# Mutating a nanobody against a Campylobacterota nucleotidyl transferase domain protein

The target was a polymerase nucleotidyl transferase domain-containing protein from Campylobacterota, possibly a single domain of it, and the starting design was a nanobody of 122 residues.

Target sequence: MPDKNQILSTLRAYKEEYGNRYGIEEIGIFGSYARGDAKEDSDVDIFLKLRHSNLFLLSRIRIELEELLGIHTDLVQLRERMNQSLKKHIEQEAISA

Starting design: QVQLQESGGGLVQAGGSLRLSCAKSGRTYDVVVMGWFRQAPGKEREFVAAISWNDGSTNYADSVKGRFTILRDKGMNTAYLQMNSLEPEDTAVYYCAAEAVSRLTGRLQLFWGQGTQVTVSS

Predicted starting complex, target first:
């Protein structure tokens, strides 16, 4: 089970490698890994901001990150128009890579 | 090997409807997303619509939202694009795309169909 710093380092490297190609403006973690209370079966909760998005891009990013991290990931795109409670929750816990 | 068999398309008057279909063959890949892009002469290929294979969630380009509907039949590994209220600006070659994971290697790969002409006359 990777720790928080290993996850953030992986996300940082991913953004450096693919950020321009995929239009990644920001990427980071929230949820149990960000709080430090993740269990062995916890998913990694990842947030990102994209300049332009579609389901092909989101699915590619999720699968590539799961391969790099070796853990199931939940990917949430931060958008202006989204559930505002969820957006606030993510922003309160967010740790940007 | 994966092949995307496309059908539908053709010539239609403005205001008309067409339905495209795209069937994935081959059993060595599991679909993650299917959808369509389109390319008009002299323009770049642009996103039209996509559907997530697992949960059925969809997304659409703003230019087609409300007029086009994407659907899936998981049993037939087939996606459908229902295109209503067609406008001359919808004239393009429509390309089916599938993002799928190899069962043998785990590698994600994007597959393209051959393209289907849709022509909308005024």
């Amino acid at each position: 089970m990777p720790d928080k710093n290993q996850i953030l380092s992986t996300l940082r490297a991913y953004k450096e490698e693919y950020g321009n190609r995929y239009g990644i403006e920001e990427i980071g973690i929230f949820g149990s890994y960000a709080r430090g209370d993740a269990k062995e079966d916890s998913d990694v909760d990842i947030f990102l901001k994209l300049r332009h998005s579609n389901l092909f891009l989101l699915s590619r990013i999720r699968i590539e990150l799961e391969e790099l991290l070796g853990i199931h990931t939940d990917l949430v795109q931060l958008r202006e128009r989204m559930n505002q409670s969820l957006k606030k929750h993510i922003e309160q816990e967010a740790i940007s890579a | 090997q994966v092949q995307l068999q496309e059908s539908g398309g053709g010539l239609v008057q403005a205001g008309g409807s067409l339905r495209l279909s795209c069937a994935k063959s081959g059993r060595t890949y599991d679909v993650v997303v299917m959808g369509w892009f389109r390319q008009a002469p002299g323009k770049e290929r642009e996103f039209v619509a996509a559907i997530s294979w697992n949960d059925g969630s969809t997304n659409y380009a703003d230019s087609v939202k409300g007029r086009f509907t994407i659907l899936r039949d998981k049993g037939m590994n087939t996606a459908y694009l229902q295109m209503n209220s067609l406008e001359p600006e919808d004239t393009a070659v429509y390309y089916c795309a599938a993002e799928a994971v190899s069962r043998l290697t785990g590698r994600l790969q994007l597959f393209w169909g051959q393209g289907t002409q849709v022509t909308v006359s005024s």

All structures and all effects of mutations were predicted by computation, not measured. Residues are numbered sequentially along each chain, not by an antibody scheme, and every mutation is in the binder.

The starting design sat on a mostly helical stretch of the target. The binder's Val33 in CDR1, Phe37 and Phe47 in the framework, Ala50 in CDR2, and Ala97, Glu99 and Leu110 in CDR3 surrounded target Phe56. On one side, binder Val33, Ala50 and Asn59 lay against target Leu55, with Asn59 also hydrogen bonding to its backbone, while binder Phe47 and Asn59 met the target's loop residue Asn54. On the other side, binder Glu99 made a hydrogen bond to target Ser59 and a salt bridge to target Arg60. Binder Leu108 rested on that arginine and joined binder Val32 against target Ile63. Each variant was compared with the working design, meaning the best design up to that point.

1. When S52N was introduced into the starting design, predicted binding was weakened. Binder Ser52 in CDR2 had only grazed target Leu55, and the variant could not be placed reliably on the target. The larger polar side chain may have fitted poorly beside the leucine. The starting design remained the working design.

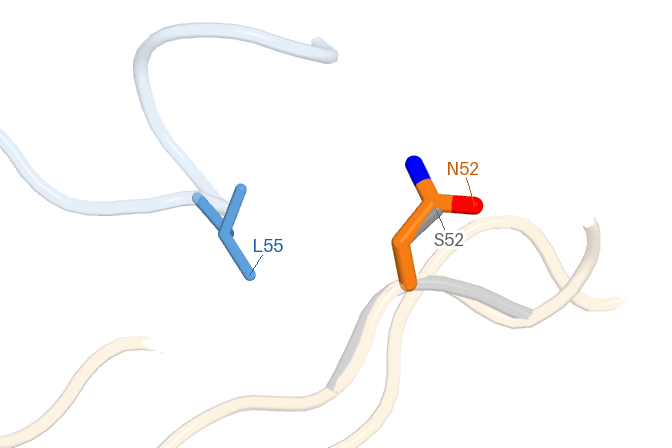
S52N overlaid on the earlier pose, with the old side chain in gray, the new one in orange and target Leu55 in blue. Each close-up shows one of several predicted models, with close polar atoms joined by dashes; the text follows the consensus of the predictions, so the two can differ.

2. Following S57Q/L110N, modelled binding was reduced. Binder Ser57 had lain at the edge of target Leu55, and binder Leu110 had packed against target Phe56. The variant had no dependable pose. A short, polar asparagine may have covered the phenyl ring less well, but the two mutations were not tested separately. Neither was kept.

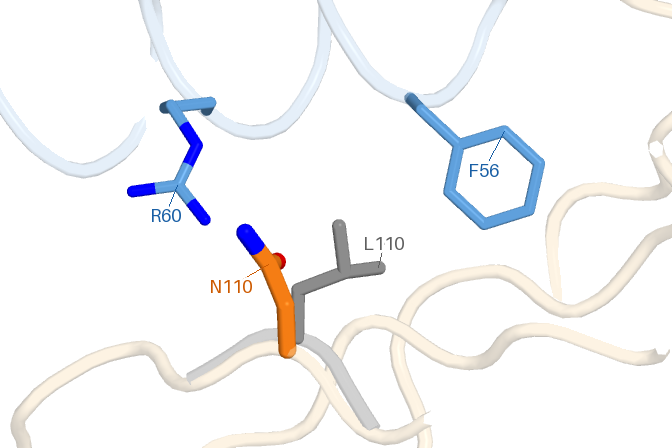
L110N overlaid on the earlier pose, with target Phe56 and Arg60.

3. Carrying V32I/M34I/L108P, the binder was predicted to attach more firmly. Binder Ile32 only brushed target Ser59 and Ile63, where the valine had packed against the latter. Binder Ile34, like the methionine, made marginal contact with target Phe56. Binder Pro108 kept the leucine's contact with target Ile63 but gave up target Arg60. These contacts did not explain the gain, although proline restricts the backbone and may have steadied CDR3. This variant became the working design.

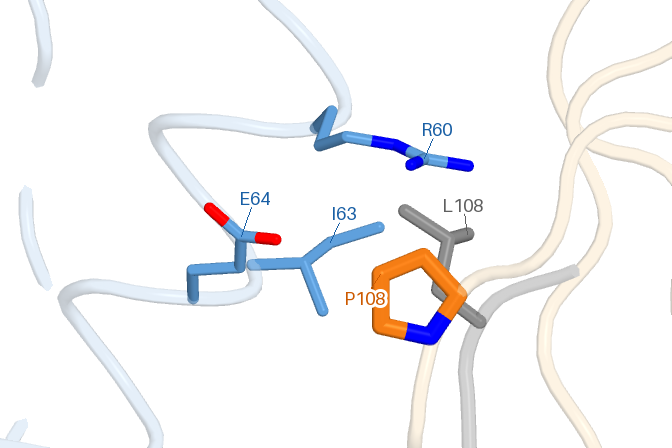
L108P with target Arg60, Ile63 and Glu64.

4. Following A100M/Q109G, the modelled complex was less stable. Binder position 100 had no consistent contact before or after, and glycine removed the light touch of binder Gln109 on target Arg60. Binder Glu99 also stopped packing against target Phe56, suggesting that the mutations acted indirectly, through the shape or flexibility of CDR3. Both were discarded.

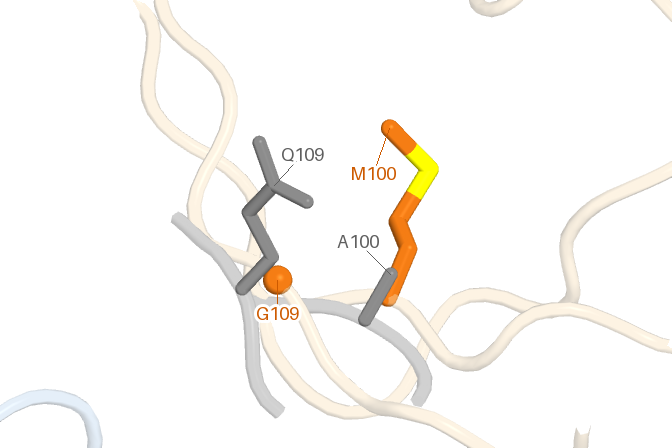
Q109G and A100M, with the earlier binder overlaid on the new pose and no target residue near enough to draw.

5. Applied to the working design, I32E/G106D/R107L was predicted to be highly detrimental to binding. Binder Ile32 and Gly106 had both skimmed target Ile63, and binder Arg107 had formed a salt bridge with target Glu67. No reliable pose emerged. Placing carboxylates near a hydrophobic residue while removing a charge pair could account for the loss, though each mutation's share was unknown. The working design was unchanged.

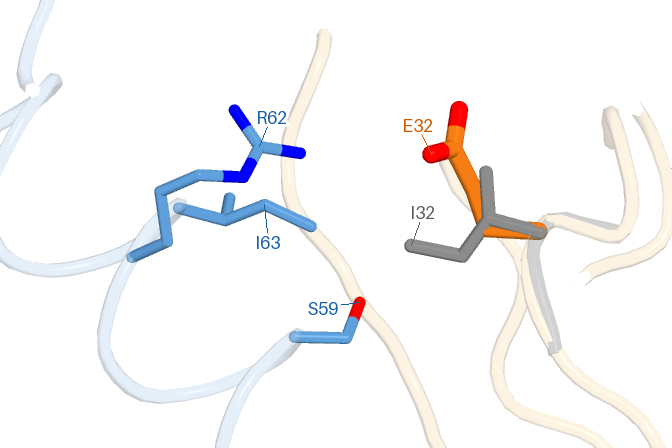
I32E overlaid on the earlier pose, with target Ser59, Arg62 and Ile63.

6. With W53G/E99L, the variant was predicted to rank above the working design as a binder. Neither tryptophan nor glycine at binder position 53 made a lasting contact. Binder Glu99 had lain against target Phe56 and Arg60, forming a salt bridge with the latter. Leu99 gave up that bridge and packed against target Phe56, Ser59 and Arg60. A nonpolar side chain plausibly suited the phenyl ring and the arginine's aliphatic stem, but removing the tryptophan may also have helped. Both mutations were carried forward.

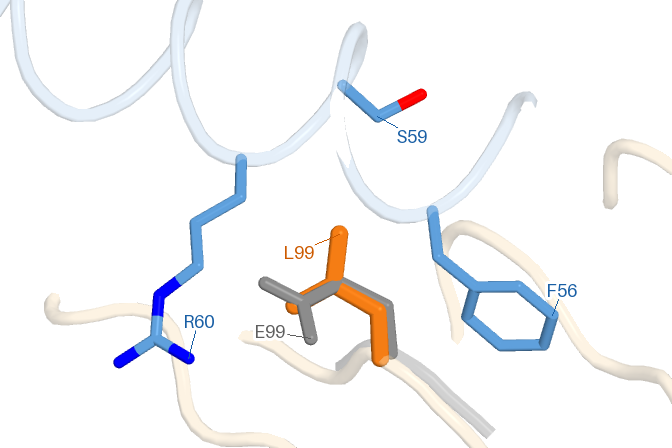
E99L with target Phe56, Ser59 and Arg60.

7. When G35A/S57D/P108L was introduced, predicted binding was greatly weakened. Binder Ala35 pressed against target Phe56, which the glycine had hardly reached. Binder Asp57 stayed at the fringe of target Leu55, and the restored Leu108 still met target Ile63. Elsewhere, binder Val33 lost its packing with target Leu55, as did binder Ala50 with target Phe56. The added methyl group may have crowded the pocket around the ring, though the new charge or the lost proline could also have mattered. None was kept.

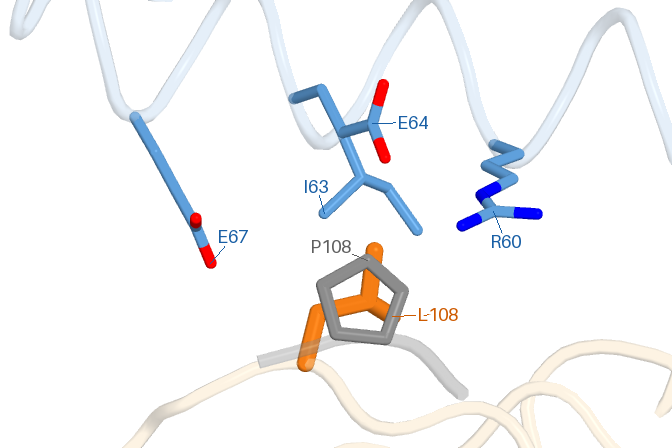
P108L with target Arg60, Ile63, Glu64 and Glu67.

8. Following N59M/A98L/R107Y, computed binding was sharply reduced. Binder Asn59 had hydrogen bonded to the backbone of target Leu55, while binder Ala98 and Arg107 had made only glancing contact with target Phe56 and Glu67, respectively. The variant's position on the target was uncertain. Methionine cannot reproduce an amide's hydrogen bonding, which offered one explanation, and added bulk at binder position 98 offered another. The variant was set aside.

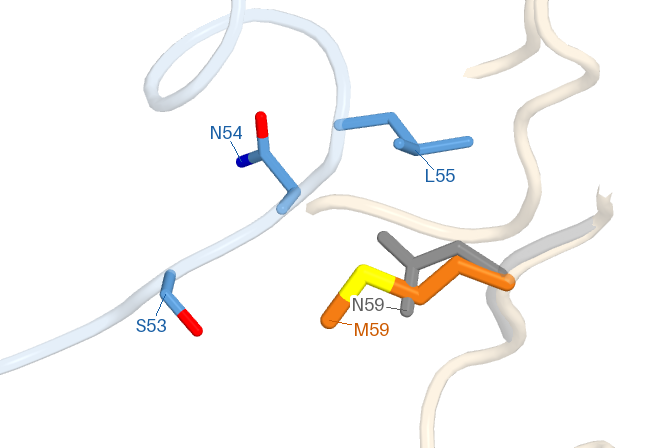
N59M overlaid on the earlier pose, with target Ser53, Asn54 and Leu55.

9. Carrying T58H/A97K/L99D, the binder was expected to attach far less firmly. Binder Thr58 had scarcely reached target Leu55, but binder Ala97 and Leu99 had both lined the pocket for target Phe56. The variant could not be placed with confidence. Burying charged groups costs them their contact with water, so lysine and aspartate probably suited this pocket poorly. The working design stood.

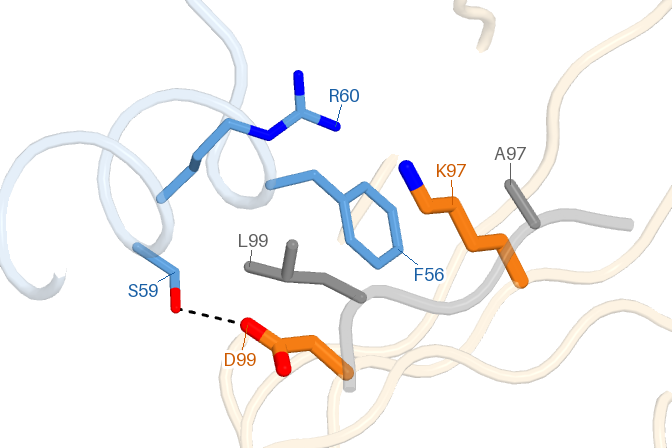
L99D and A97K with target Phe56, Ser59 and Arg60.

10. Following L110E, the complex was predicted to be more stable. Binder Glu110 packed against target Phe56, as the leucine had, and added a salt bridge to target Arg60. Its methylene groups apparently preserved the packing while its carboxylate reached the arginine, a pairing that the shorter, neutral asparagine of variant 2 could not offer. Binder Val33 also gained contact with target Ser59 and binder Leu99 with target Ile63, although binder Ala50 no longer packed against target Phe56. The mutation joined the working design.

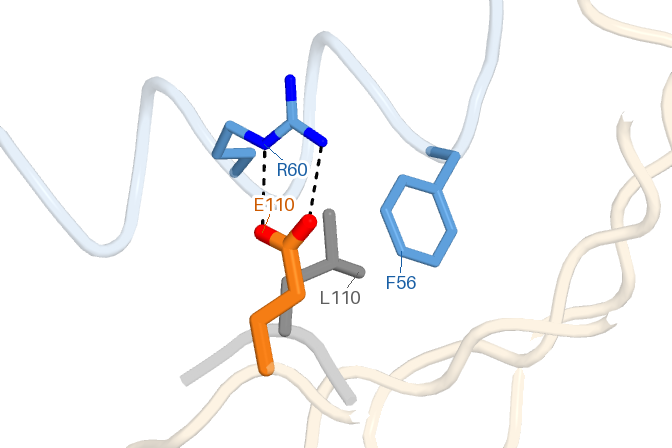
L110E with target Phe56 and Arg60, the earlier binder overlaid on the new pose.

11. Applied to this binder, V31I was predicted to be roughly neutral for binding. Neither side chain at this CDR1 position engaged the target consistently, so the extra carbon presumably had little to act on. Valine was retained.

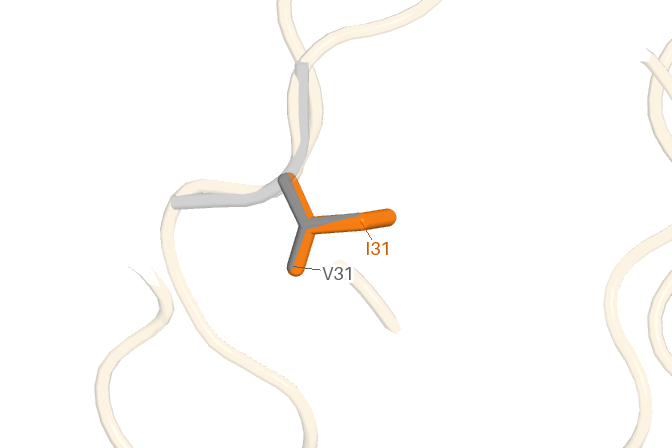
V31I, with no target residue near enough to draw.

12. With L99D, the variant was predicted to rank far below the working design. Binder Leu99 had spanned target Phe56, Ser59, Arg60 and Ile63, whereas the aspartate variant had no trustworthy pose. Aspartate was probably too short and polar to cover this surface, despite the nearby arginine. This mutation had been part of variant 9 and now proved damaging by itself. Leucine stayed.

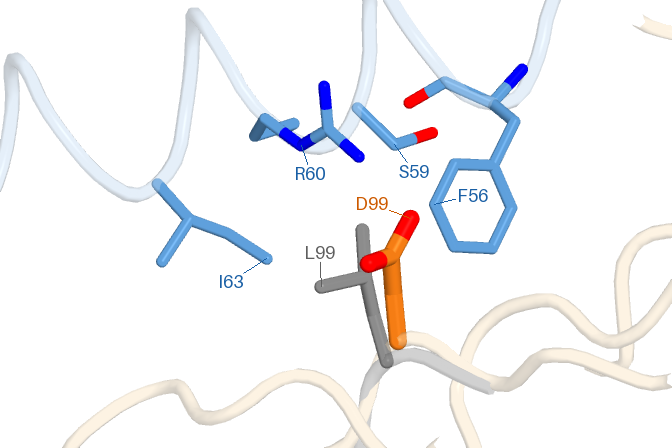
L99D overlaid on the earlier pose, with target Phe56, Ser59, Arg60 and Ile63.

13. When I32D/I51Y/S52L was introduced, modelled binding was weakened. Binder position 32 traded packing against target Ile63 for a salt bridge with target Arg62. Binder Leu52 made fuller contact with target Leu55 than the serine had, but binder Tyr51 lost the isoleucine's faint contact there, and binder Val33 lost its packing against the same residue. The new contacts seemingly did not repay those given up. The variant was dropped.

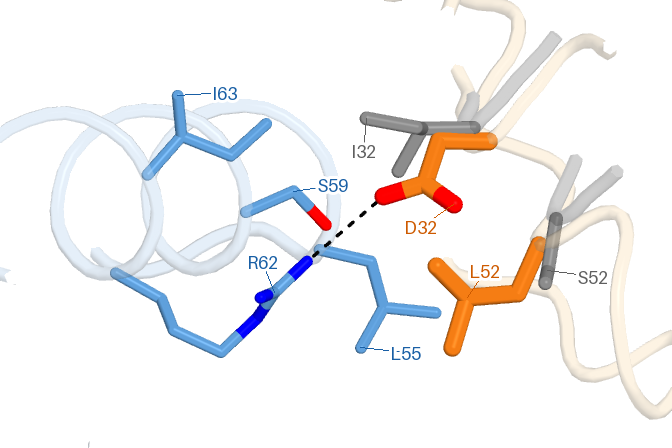
I32D and S52L with target Leu55, Ser59, Arg62 and Ile63.

14. Following A50N, predicted binding was strongly reduced. The methyl group of binder Ala50 had sat against target Leu55, and no convincing pose was found with asparagine. The site probably had neither room for a larger side chain nor partners for a buried amide. Alanine was kept.

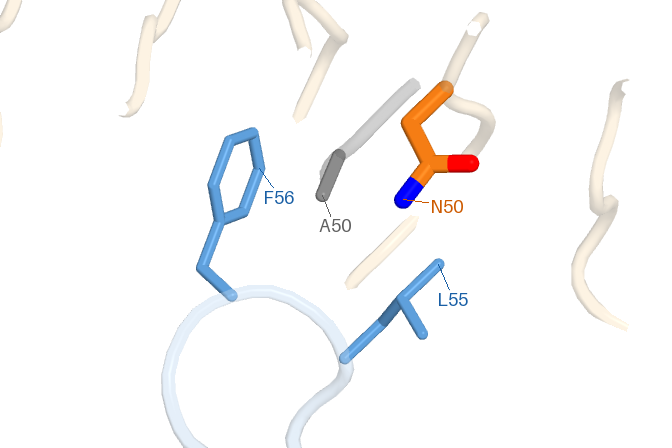
A50N with target Leu55 and Phe56.

15. Carrying G35P/S52D, the binder was predicted to attach much less firmly. Binder Pro35 made closer contact with target Phe56 than the glycine had, but binder Ala97 lost its packing against that ring. Binder Asp52, like the serine, only grazed target Leu55. Proline may have crowded the pocket or distorted its own strand, and a charge beside the leucine may have added to the cost. Neither mutation was adopted.

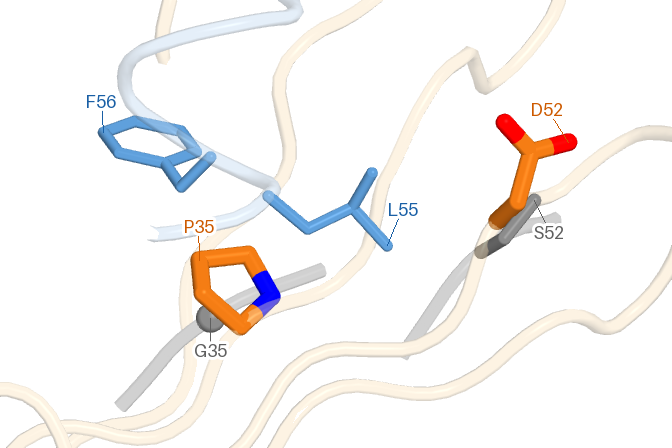
G35P and S52D with target Leu55 and Phe56.

16. Following G35L/A50F, the computed complex was far less stable. Binder Gly35 had lightly touched target Phe56, and binder Ala50 had packed against target Leu55. The variant had no well-defined placement. Both replacements were hydrophobic but much larger, which suggested that they took up space needed by the target's side chains. The working design was retained.

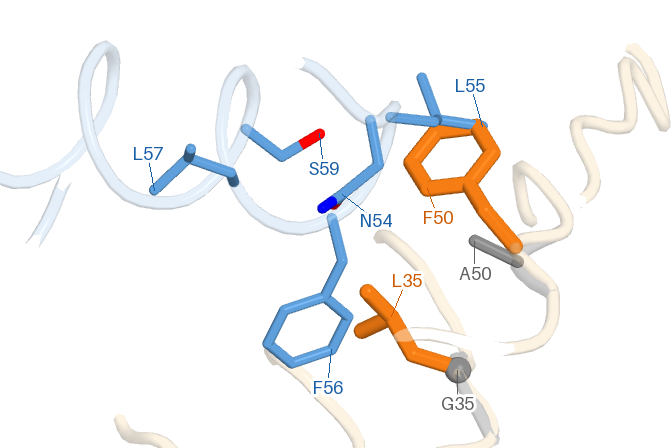
A50F and G35L overlaid on the earlier pose, with target Asn54, Leu55, Phe56, Leu57 and Ser59.

17. Applied to the working design, L99F was predicted to be very detrimental to binding. Binder Phe99 still met target Phe56, Arg60 and Ile63, but no longer packed against target Ser59. The binder shifted, and its Val33 lost packing with target Leu55. The rigid ring was probably too bulky for the space that leucine had filled. The mutation was not kept.

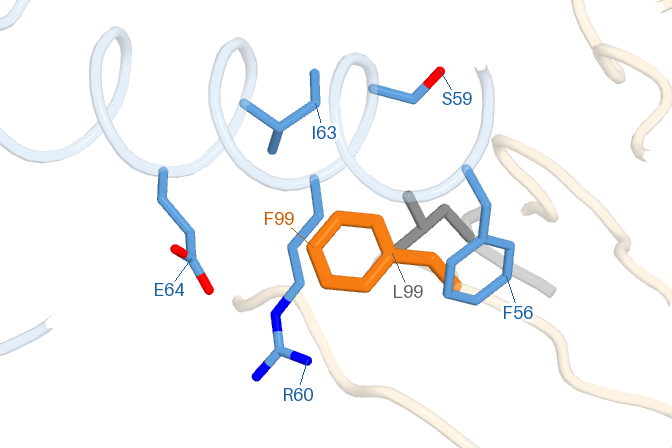
L99F with target Phe56, Ser59, Arg60, Ile63 and Glu64.

The best design overall was variant 10, which carried V32I/M34I/W53G/E99L/L108P/L110E relative to the start. It was predicted to bind far better than the starting design, and its interface was modelled with moderate confidence.

Final design: QVQLQESGGGLVQAGGSLRLSCAKSGRTYDVIVIGWFRQAPGKEREFVAAISGNDGSTNYADSVKGRFTILRDKGMNTAYLQMNSLEPEDTAVYYCAALAVSRLTGRPQEFWGQGTQVTVSS

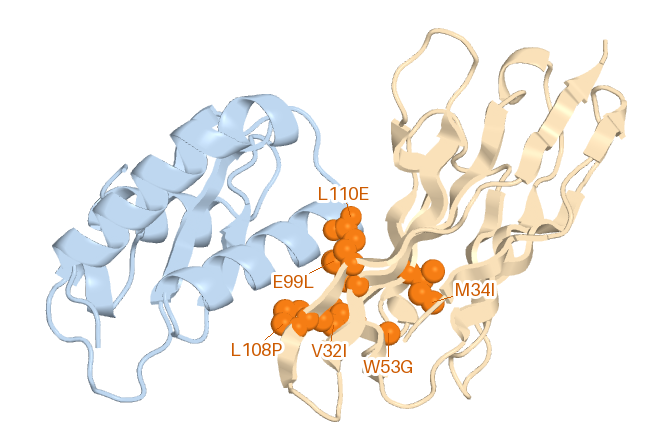
The final complex, with the target in pale blue, the binder in pale orange and side chains that differ from the start as orange spheres.

Against this target, the predictions favored a closely fitted, mostly nonpolar surface around target Leu55 and Phe56, formed by binder Val33, Phe37, Ala50, Ala97 and Leu99. At binder position 99 they favored a medium-sized aliphatic side chain, which also reached target Ser59, Arg60 and Ile63. Binder Ile32 and Pro108 added nonpolar cover for target Ile63, while binder Phe47 met target Asn54 at the other end. The favored polar residues combined packing with a specific partner: binder Asn59 with the backbone of target Leu55, and binder Glu110 with target Arg60.

The predictions disfavored aspartate or phenylalanine at binder position 99 and asparagine at positions 50 and 52, each tested alone. Evidence from combined mutations, which was less certain, argued for keeping binder Gly35, Ala50, Ser52 and Ala97 small and for avoiding acidic residues at position 32. In general, the favored designs left room for target Leu55 and Phe56 and placed charge where it could pair with the target without sacrificing packing.